# Substitutions in a minibinder against a Cellvibrio gamma-glutamylcyclotransferase family protein

The target is a gamma-glutamylcyclotransferase family protein from Cellvibrio.

Target sequence: MITDLLFVYGTLRRDCPNGAHPQYLAGAEFITSAQVRGKLYRVSYYPALVLDDGGWVQGEIYRLHNEQQLARLDAYEECTYPASPEQEYQRCVINAQTANGETFKVWVYAWQRPLENLPLIASGDFLNP

Starting binder sequence: MVRIRQYRDGELVMVILVIRERDPETGRLRYRIIIEDGDGYPLEEYYRKTRLSAALFVRQYLKEQGFEEIEDVEYSN

All structures and binding outcomes here are computed predictions, with no experimental measurements behind them.

Trial 1. Val18Tyr+Arg51Lys+Ile70Leu is applied to the starting binder, the initial reference. Binder Val18 and Ile70 rest against target Tyr45, Ile70 also meets target Ser44, and helix residue Arg51 forms a salt bridge with target Glu77. The variant is predicted to bind much less readily, and no reliable pose emerges. Lysine keeps the charge but lacks arginine's broad hydrogen-bonding group, one possible cause among the three substitutions.

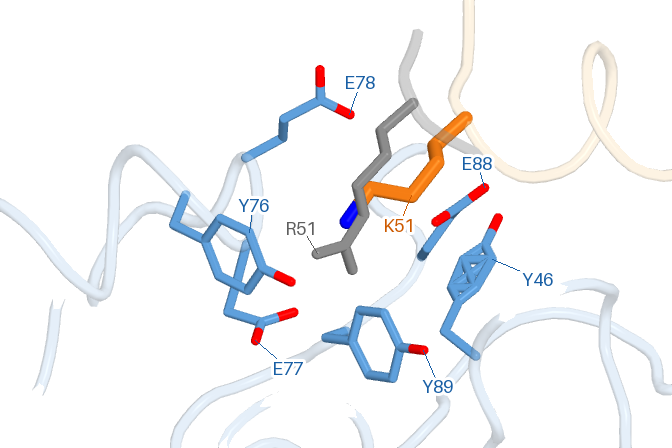
Arg51Lys near target Tyr46, Glu77 and Glu78, with the old side chain gray, the new one orange and target residues blue. Throughout, dashed lines are the polar contacts of just the one model drawn; the description keeps to bonds found in a majority of the models.

Trial 2. Glu68Asp+Ser76Pro changes two binder loop residues: Glu68 has no lasting target contact, and Ser76 grazes target Gln23. Predicted binding drops. The new residues make no additional contacts. Binder Tyr75 gains a hydrogen bond to the target Tyr45 backbone, but binder Arg51 loses its backbone bond to target Glu78 and binder Val58 leaves target Tyr45, suggesting slightly altered seating.

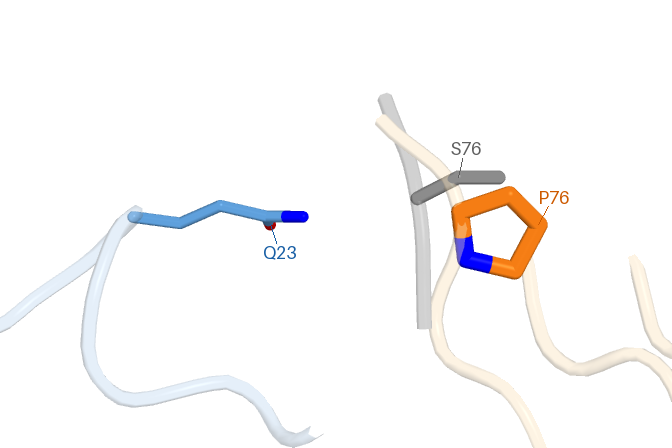
Ser76Pro beside target Gln23.

Trial 3. Ile4Ser+Ile70Lys replaces two binder side chains that lie against target Tyr45. The predicted effect on binding is unfavorable. The binder docks differently, with neither new residue in steady contact. A small polar group and a charged one probably cover the aromatic ring less well than isoleucines do.

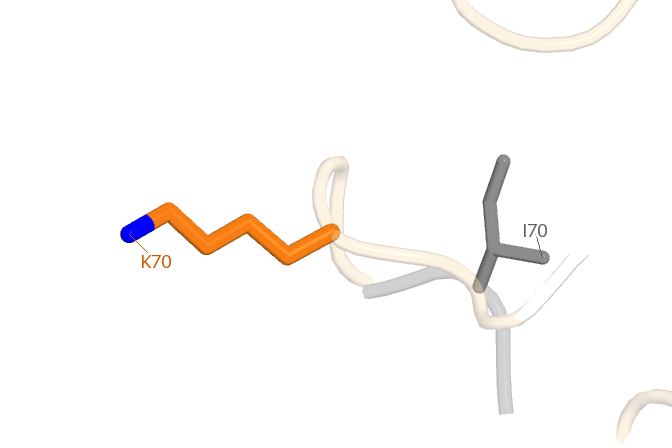
Ile70Lys, with the old binder laid onto the new pose and no target residue close enough to draw.

Trial 4. Val2Gly+Val18Ala+Leu56Phe alters two binder strand valines touching target Tyr45 and a helix leucine that brushes target Val43 and Leu118. For predicted binding, the combination is detrimental. The pose changes, and none of the new residues keeps hold of the target. Trimming both valines plausibly removes nonpolar surface around Tyr45, though the phenylalanine may contribute.

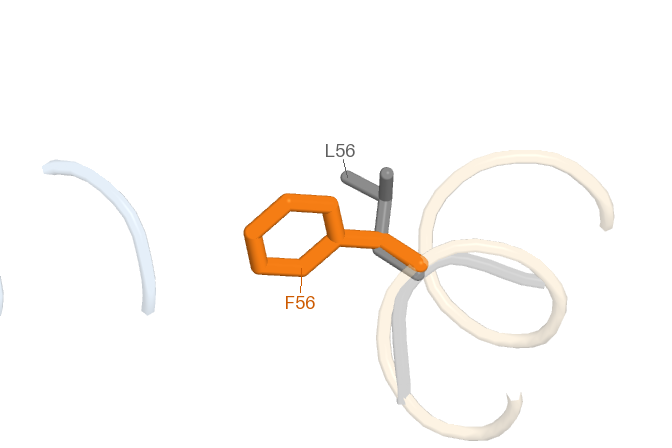
Leu56Phe, with the old binder laid onto the new pose and no target residue within drawing range.

Trial 5. Arg59Lys+Ile70Lys+Tyr75Gln changes binder Arg59, which touches target Ser44 and Pro119, Ile70 beside target Tyr45, and Tyr75, which nestles among target Thr11, Asn18, Gly19, Ala20 and Tyr45. The binder is expected to grip the target far more loosely than the reference does. No dependable complex is obtained, perhaps because flexible polar chains replace both an aromatic ring and a hydrophobic contact.

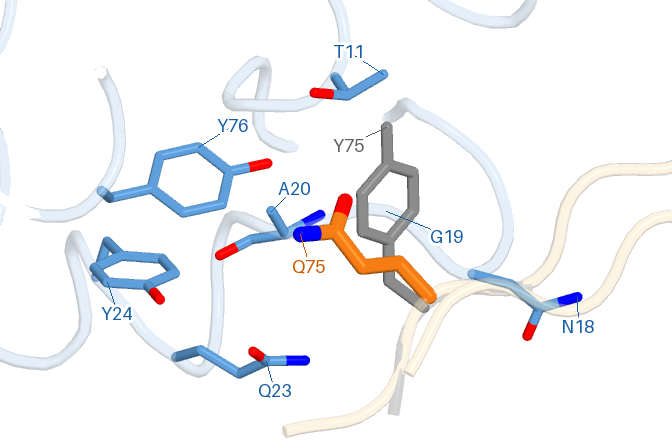
Tyr75Gln laid onto the earlier pose, near target Thr11, Asn18, Gly19 and Ala20.

Trial 6. Ala55Val+Leu56Pro+Glu74Gly affects binder Ala55, set against target Tyr45 and Tyr46 with a backbone bond to target Ser44, its neighbor Leu56, and Glu74, which contacts target Asn18. The variant looks like a much worse binder in the prediction, and its placement is uncertain. Proline may disrupt the helix, and valine may crowd the space that alanine occupies.

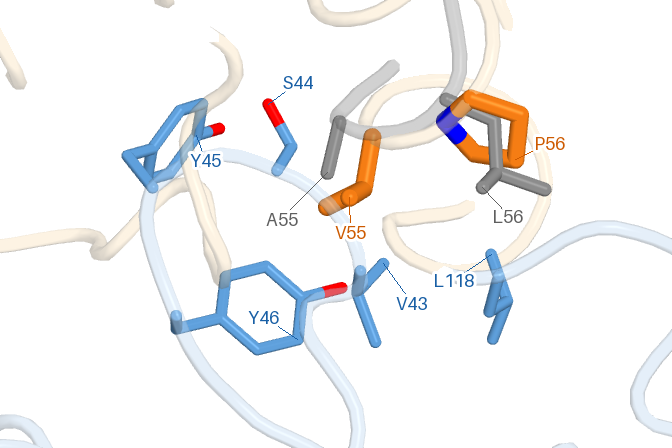
Ala55Val+Leu56Pro laid onto the earlier pose, near target Ser44, Tyr45 and Tyr46.

Trial 7. Val18Tyr+Arg51Glu changes the binder valine beside target Tyr45 and the arginine paired with target Glu77. The variant is predicted to bind far less readily, with no credible pose. A negative charge facing target Glu77 and Glu78 should be repelled, but Val18Tyr, shared with trial 1, could also be responsible.

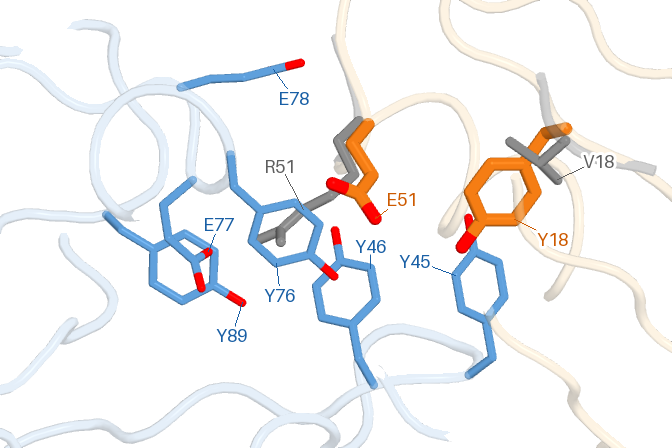
Val18Tyr+Arg51Glu laid onto the earlier pose, near target Tyr45, Glu77 and Glu78.

Trial 8. Glu68Asp+Ser76Pro+Asn77Gln repeats the substitutions of trial 2 and adds one at the binder's last residue, Asn77, which only skims target Gln23. Predicted binding rises sharply, and all three are carried into a new reference. Gln77 hydrogen-bonds to the backbone of target Asn18 and Gly19, and Pro76 settles against target Tyr76. Binder Arg20 trades its bond to the target Ala75 backbone for a salt bridge with target Glu78, and binder Arg51 bonds to the target Glu77 backbone. The comparison with trial 2 credits Asn77Gln on this background, probably because the longer amide reaches the target loop.

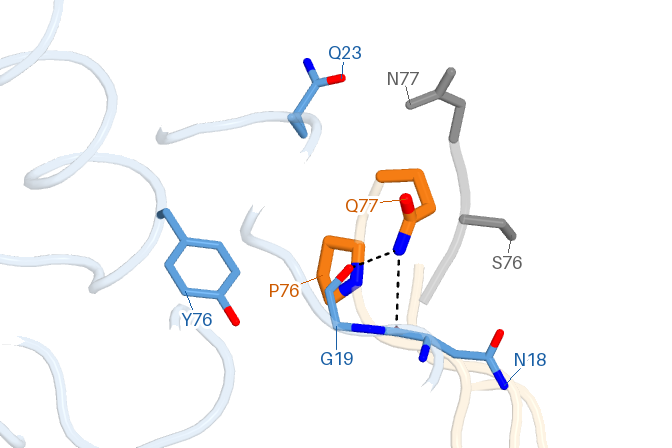
Ser76Pro+Asn77Gln with target Asn18, Gly19, Gln23 and Tyr76.

Trial 9. Tyr31Arg+Leu52Asp+Leu56His replaces binder Tyr31, hydrogen-bonded to target Glu78, Leu52, which lies against target Glu88 and Trp111, and Leu56, at the fringe of target Leu118. The predicted effect is strongly unfavorable. Arg31 forms a salt bridge with Glu78 and His56 stays peripheral, while Asp52 loses Trp111 and brings a negative charge close to Glu88. Repulsion and lost hydrophobic contact likely outweigh the new ion pair.

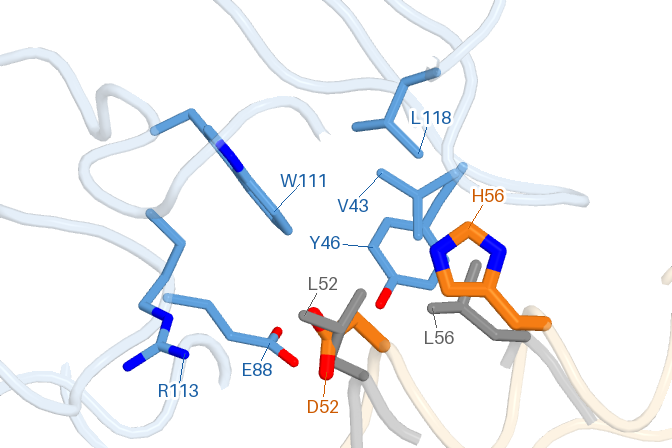
Leu52Asp+Leu56His near target Glu88, Trp111 and Leu118.

Trial 10. Val18Tyr+Asp72Arg+Val73Trp involves binder Val18, now only marginally touching target Tyr45, Asp72, hydrogen-bonded to target Asn18, and Val73, which rests on Tyr45. The set is highly detrimental to predicted binding and yields no trustworthy pose. Two large rings may overfill the space around Tyr45, and arginine is unlikely to reproduce the aspartate's bond.

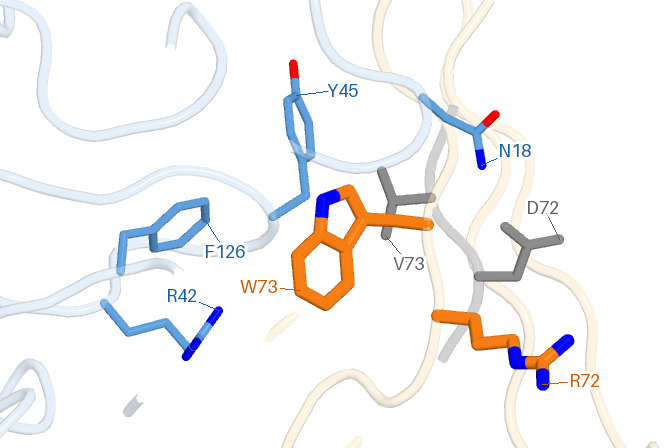
Asp72Arg+Val73Trp near target Asn18 and Tyr45.

Trial 11. Leu29Ile+Gln60Asp changes a binder strand residue and a helix residue, neither in steady contact with the target. The binder is expected to grip more tightly than the reference does, and it becomes the reference, retaining both substitutions. The new residues also stay clear of the target, and binder Arg20 packs less against target Glu78 while keeping its salt bridge. The contacts do not explain the gain.

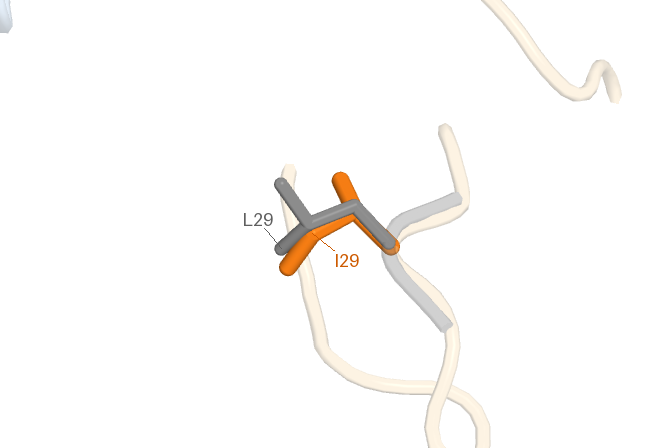
Leu29Ile, with no target residue near enough to draw.

Trial 12. Ala55Phe+Arg59His alters the binder helix where Ala55 meets target Ser44, Tyr45 and Tyr46 and Arg59 leans on Ser44. The modelled variant looks like a far worse binder than the reference. Phe55 touches the same residues but loses the backbone bond to Ser44, which now bonds to His59. Binder Ile4 leaves Tyr45, and binder Arg51 loses its bonds to the backbone of target Tyr76 and Glu77. The bulky ring may wedge the helix outward.

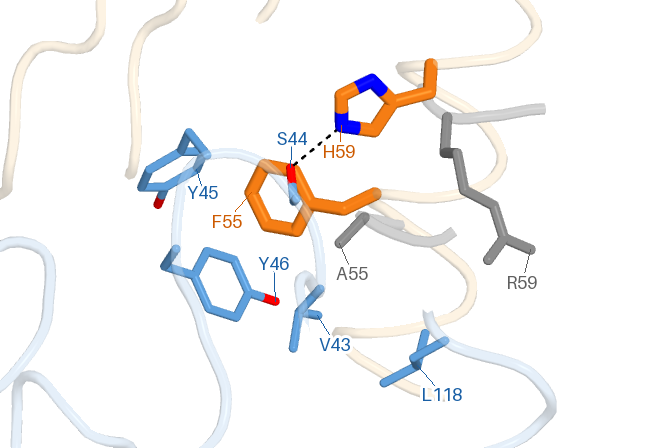
Ala55Phe+Arg59His against target Ser44, Tyr45 and Tyr46.

Trial 13. Ile4Ala+Tyr75Met replaces binder Ile4, on target Tyr45, and Tyr75, which now sits among target Thr11, Cys16, Gly19 and Tyr45 and hydrogen-bonds to the backbone of target Asn18 and Tyr45. The variant is predicted to bind much less readily. Ala4 loses contact, and Met75 touches Thr11, Asn18 and Tyr45 without those hydrogen bonds. Binder Gln77 also releases the target loop, suggesting that the tyrosine helps position the binder's tail.

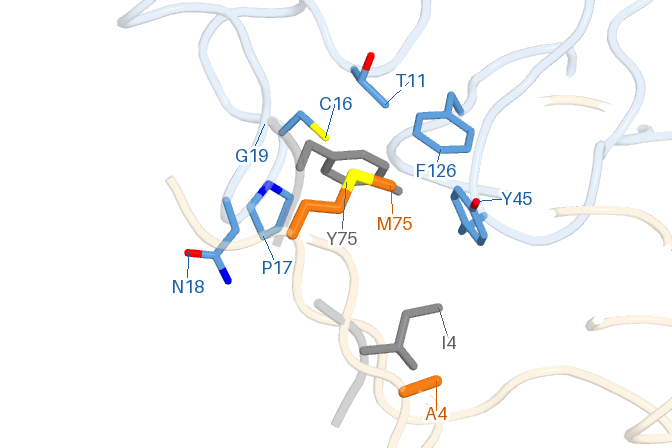
Ile4Ala+Tyr75Met near target Thr11, Asn18, Gly19 and Tyr45.

Trial 14. Val2Glu+Arg59Tyr changes binder Val2, against target Tyr45, and Arg59, against target Ser44. Predicted binding drops steeply, and the docking is unresolved. A carboxylate may suit the nonpolar patch around Tyr45 poorly, or a rigid ring may fit badly beside Ser44.

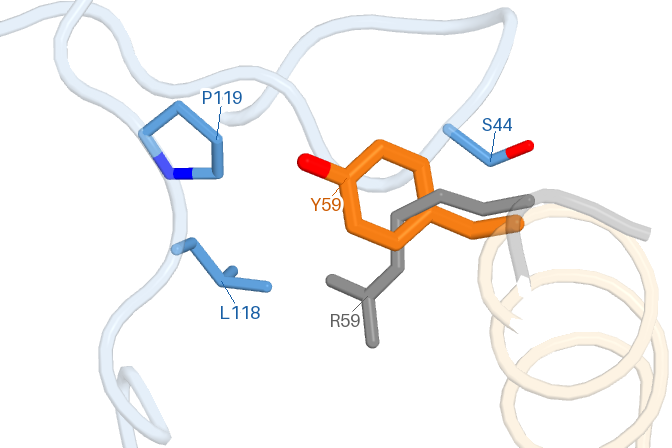
Arg59Tyr near target Ser44, Leu118 and Pro119.

Trial 15. Arg51Glu+Leu56Ala+Tyr75Trp replaces binder Arg51, now salt-bridged to target Glu77 and Glu88, the peripheral Leu56, and Tyr75, bonded to the target Tyr45 backbone. The predicted effect is very unfavorable, with no reliable complex. Glutamate would face like charges, and tryptophan is larger than tyrosine and lacks its hydroxyl; either could account for the result.

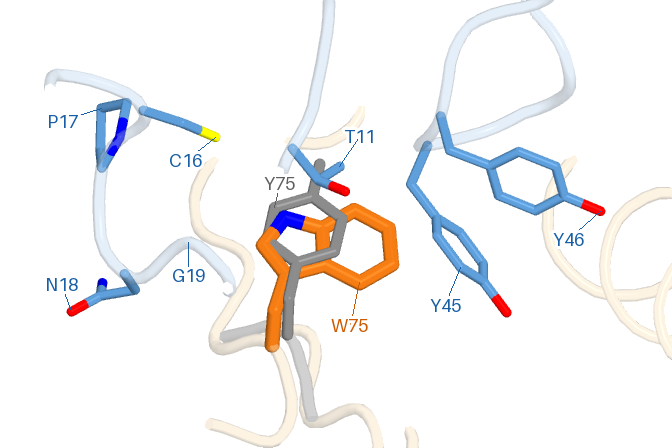
Tyr75Trp laid onto the earlier pose, near target Thr11, Cys16, Asn18 and Tyr45.

Trial 16. Val58Gly+Arg59Lys changes adjacent binder helix residues that touch target Tyr45 and Ser44, respectively. The pair is strongly detrimental to predicted binding. The pose shifts, both positions lose contact, and binder Arg51 loses its bonds to the target backbone. Glycine removes a nonpolar side chain and tends to loosen helices, a likely cause that cannot be separated from the lysine.

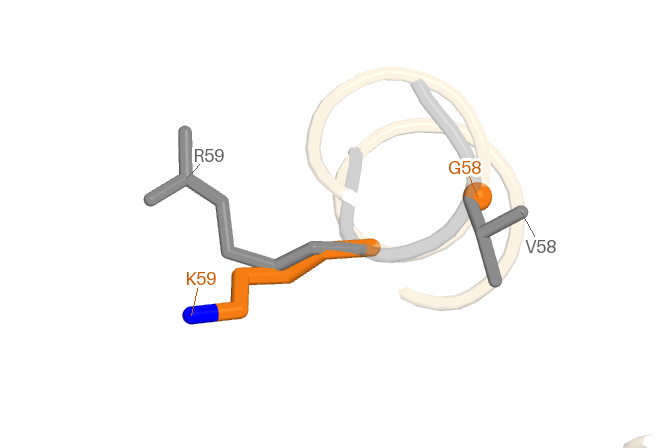
Val58Gly+Arg59Lys, with the old binder laid onto the new pose and no target residue close enough to draw.

Trial 17. Glu69Leu+Glu71Pro+Tyr75Phe changes two binder loop glutamates without lasting target contacts and removes the hydroxyl from Tyr75, which bonds to the target Tyr45 backbone. The binder is expected to grip far more loosely than the reference does. It adopts another pose, with all three new residues disengaged. The missing hydroxyl may matter, and proline may reshape the loop preceding the final strand.

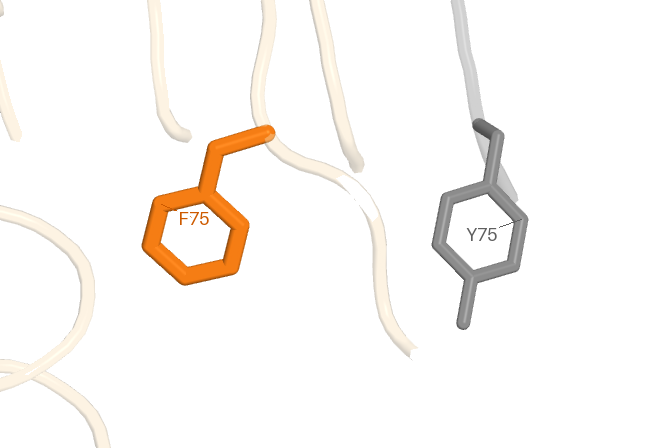
Tyr75Phe, with the old binder laid onto the new pose and no target residue in drawing range.

Trial 18. Tyr75Phe+Pro76Ser removes the same hydroxyl and reverts binder Pro76, which rests on target Tyr76. The variant looks like a much worse binder in the prediction. Phe75 stays against target Thr11, Gly19 and Tyr45 and keeps its backbone bond to target Asn18, but loses the bond to Tyr45. Ser76 merely grazes target Gln23, and binder Gln77 loses its bonds to the target loop. Hydroxyl and proline may together hold the tail in place.

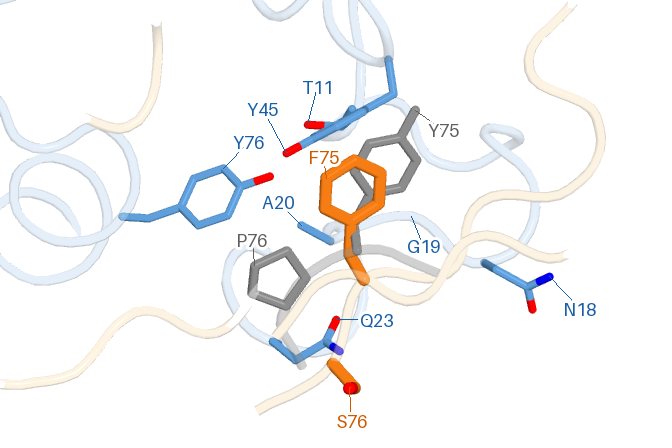
Tyr75Phe+Pro76Ser near target Thr11, Asn18, Gln23, Tyr45 and Tyr76.

Trial 19. Arg20Asn+Leu52Asn+Leu56Phe replaces binder Arg20, salt-bridged to target Glu78, Leu52, against target Glu88 and Trp111, and Leu56, which brushes target Ser44 and Leu118. The variant is predicted to bind far less readily. Asn20 loses contact, and Asn52 hydrogen-bonds to Glu88 but leaves Trp111. Phe56 packs against target Val43 and Leu118, apparently too little to offset those losses.

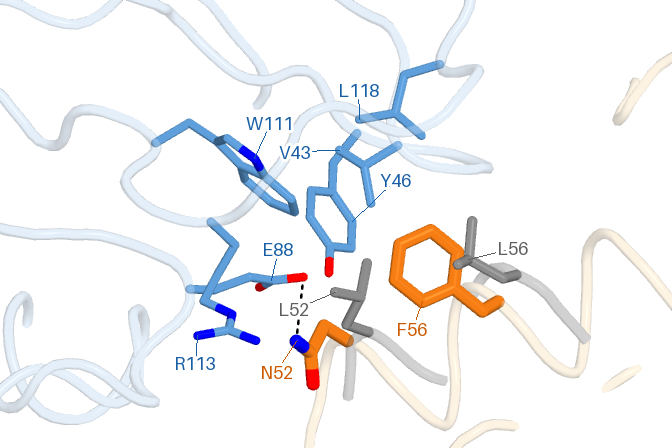
Leu52Asn+Leu56Phe near target Val43, Glu88, Trp111 and Leu118.

The best design overall comes from trial 11 and carries Leu29Ile+Gln60Asp+Glu68Asp+Ser76Pro+Asn77Gln. It is predicted to bind far better than the starting binder, with a confidently modelled interface.

Final binder sequence: MVRIRQYRDGELVMVILVIRERDPETGRIRYRIIIEDGDGYPLEEYYRKTRLSAALFVRDYLKEQGFDEIEDVEYPQ

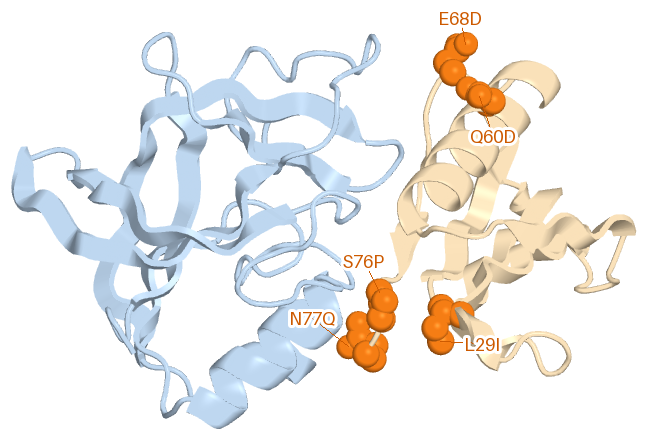
The whole final complex, with the target pale blue, the binder pale orange and side chains that differ from the start as orange spheres.

Because every trial combines substitutions, most preferences at single positions are inferred. The predictions favor surrounding target Tyr45 with modestly sized nonpolar side chains, supplied by binder Val2, Ile4, Val58, Ile70 and Val73, with a small Ala55 beside target Ser44 and Tyr46. For the acidic patch of target Glu77, Glu78 and Glu88, they favor binder Arg20 and Arg51, supported by a hydrogen bond from Tyr31 and by hydrophobic Leu52 against target Trp111. At the target loop around Asn18 and Gly19, they favor binder Asp72, Tyr75 with both ring and hydroxyl, and the longer amide of Gln77, alongside Pro76 against target Tyr76.

The predictions disfavor designs that strip or charge the binder's nonpolar cluster, add bulk at its positions 18, 55 or 73, or put acids at 51 or 52. They also disfavor those with proline or glycine in the binder's contact helix, or with Arg59 or Tyr75 replaced.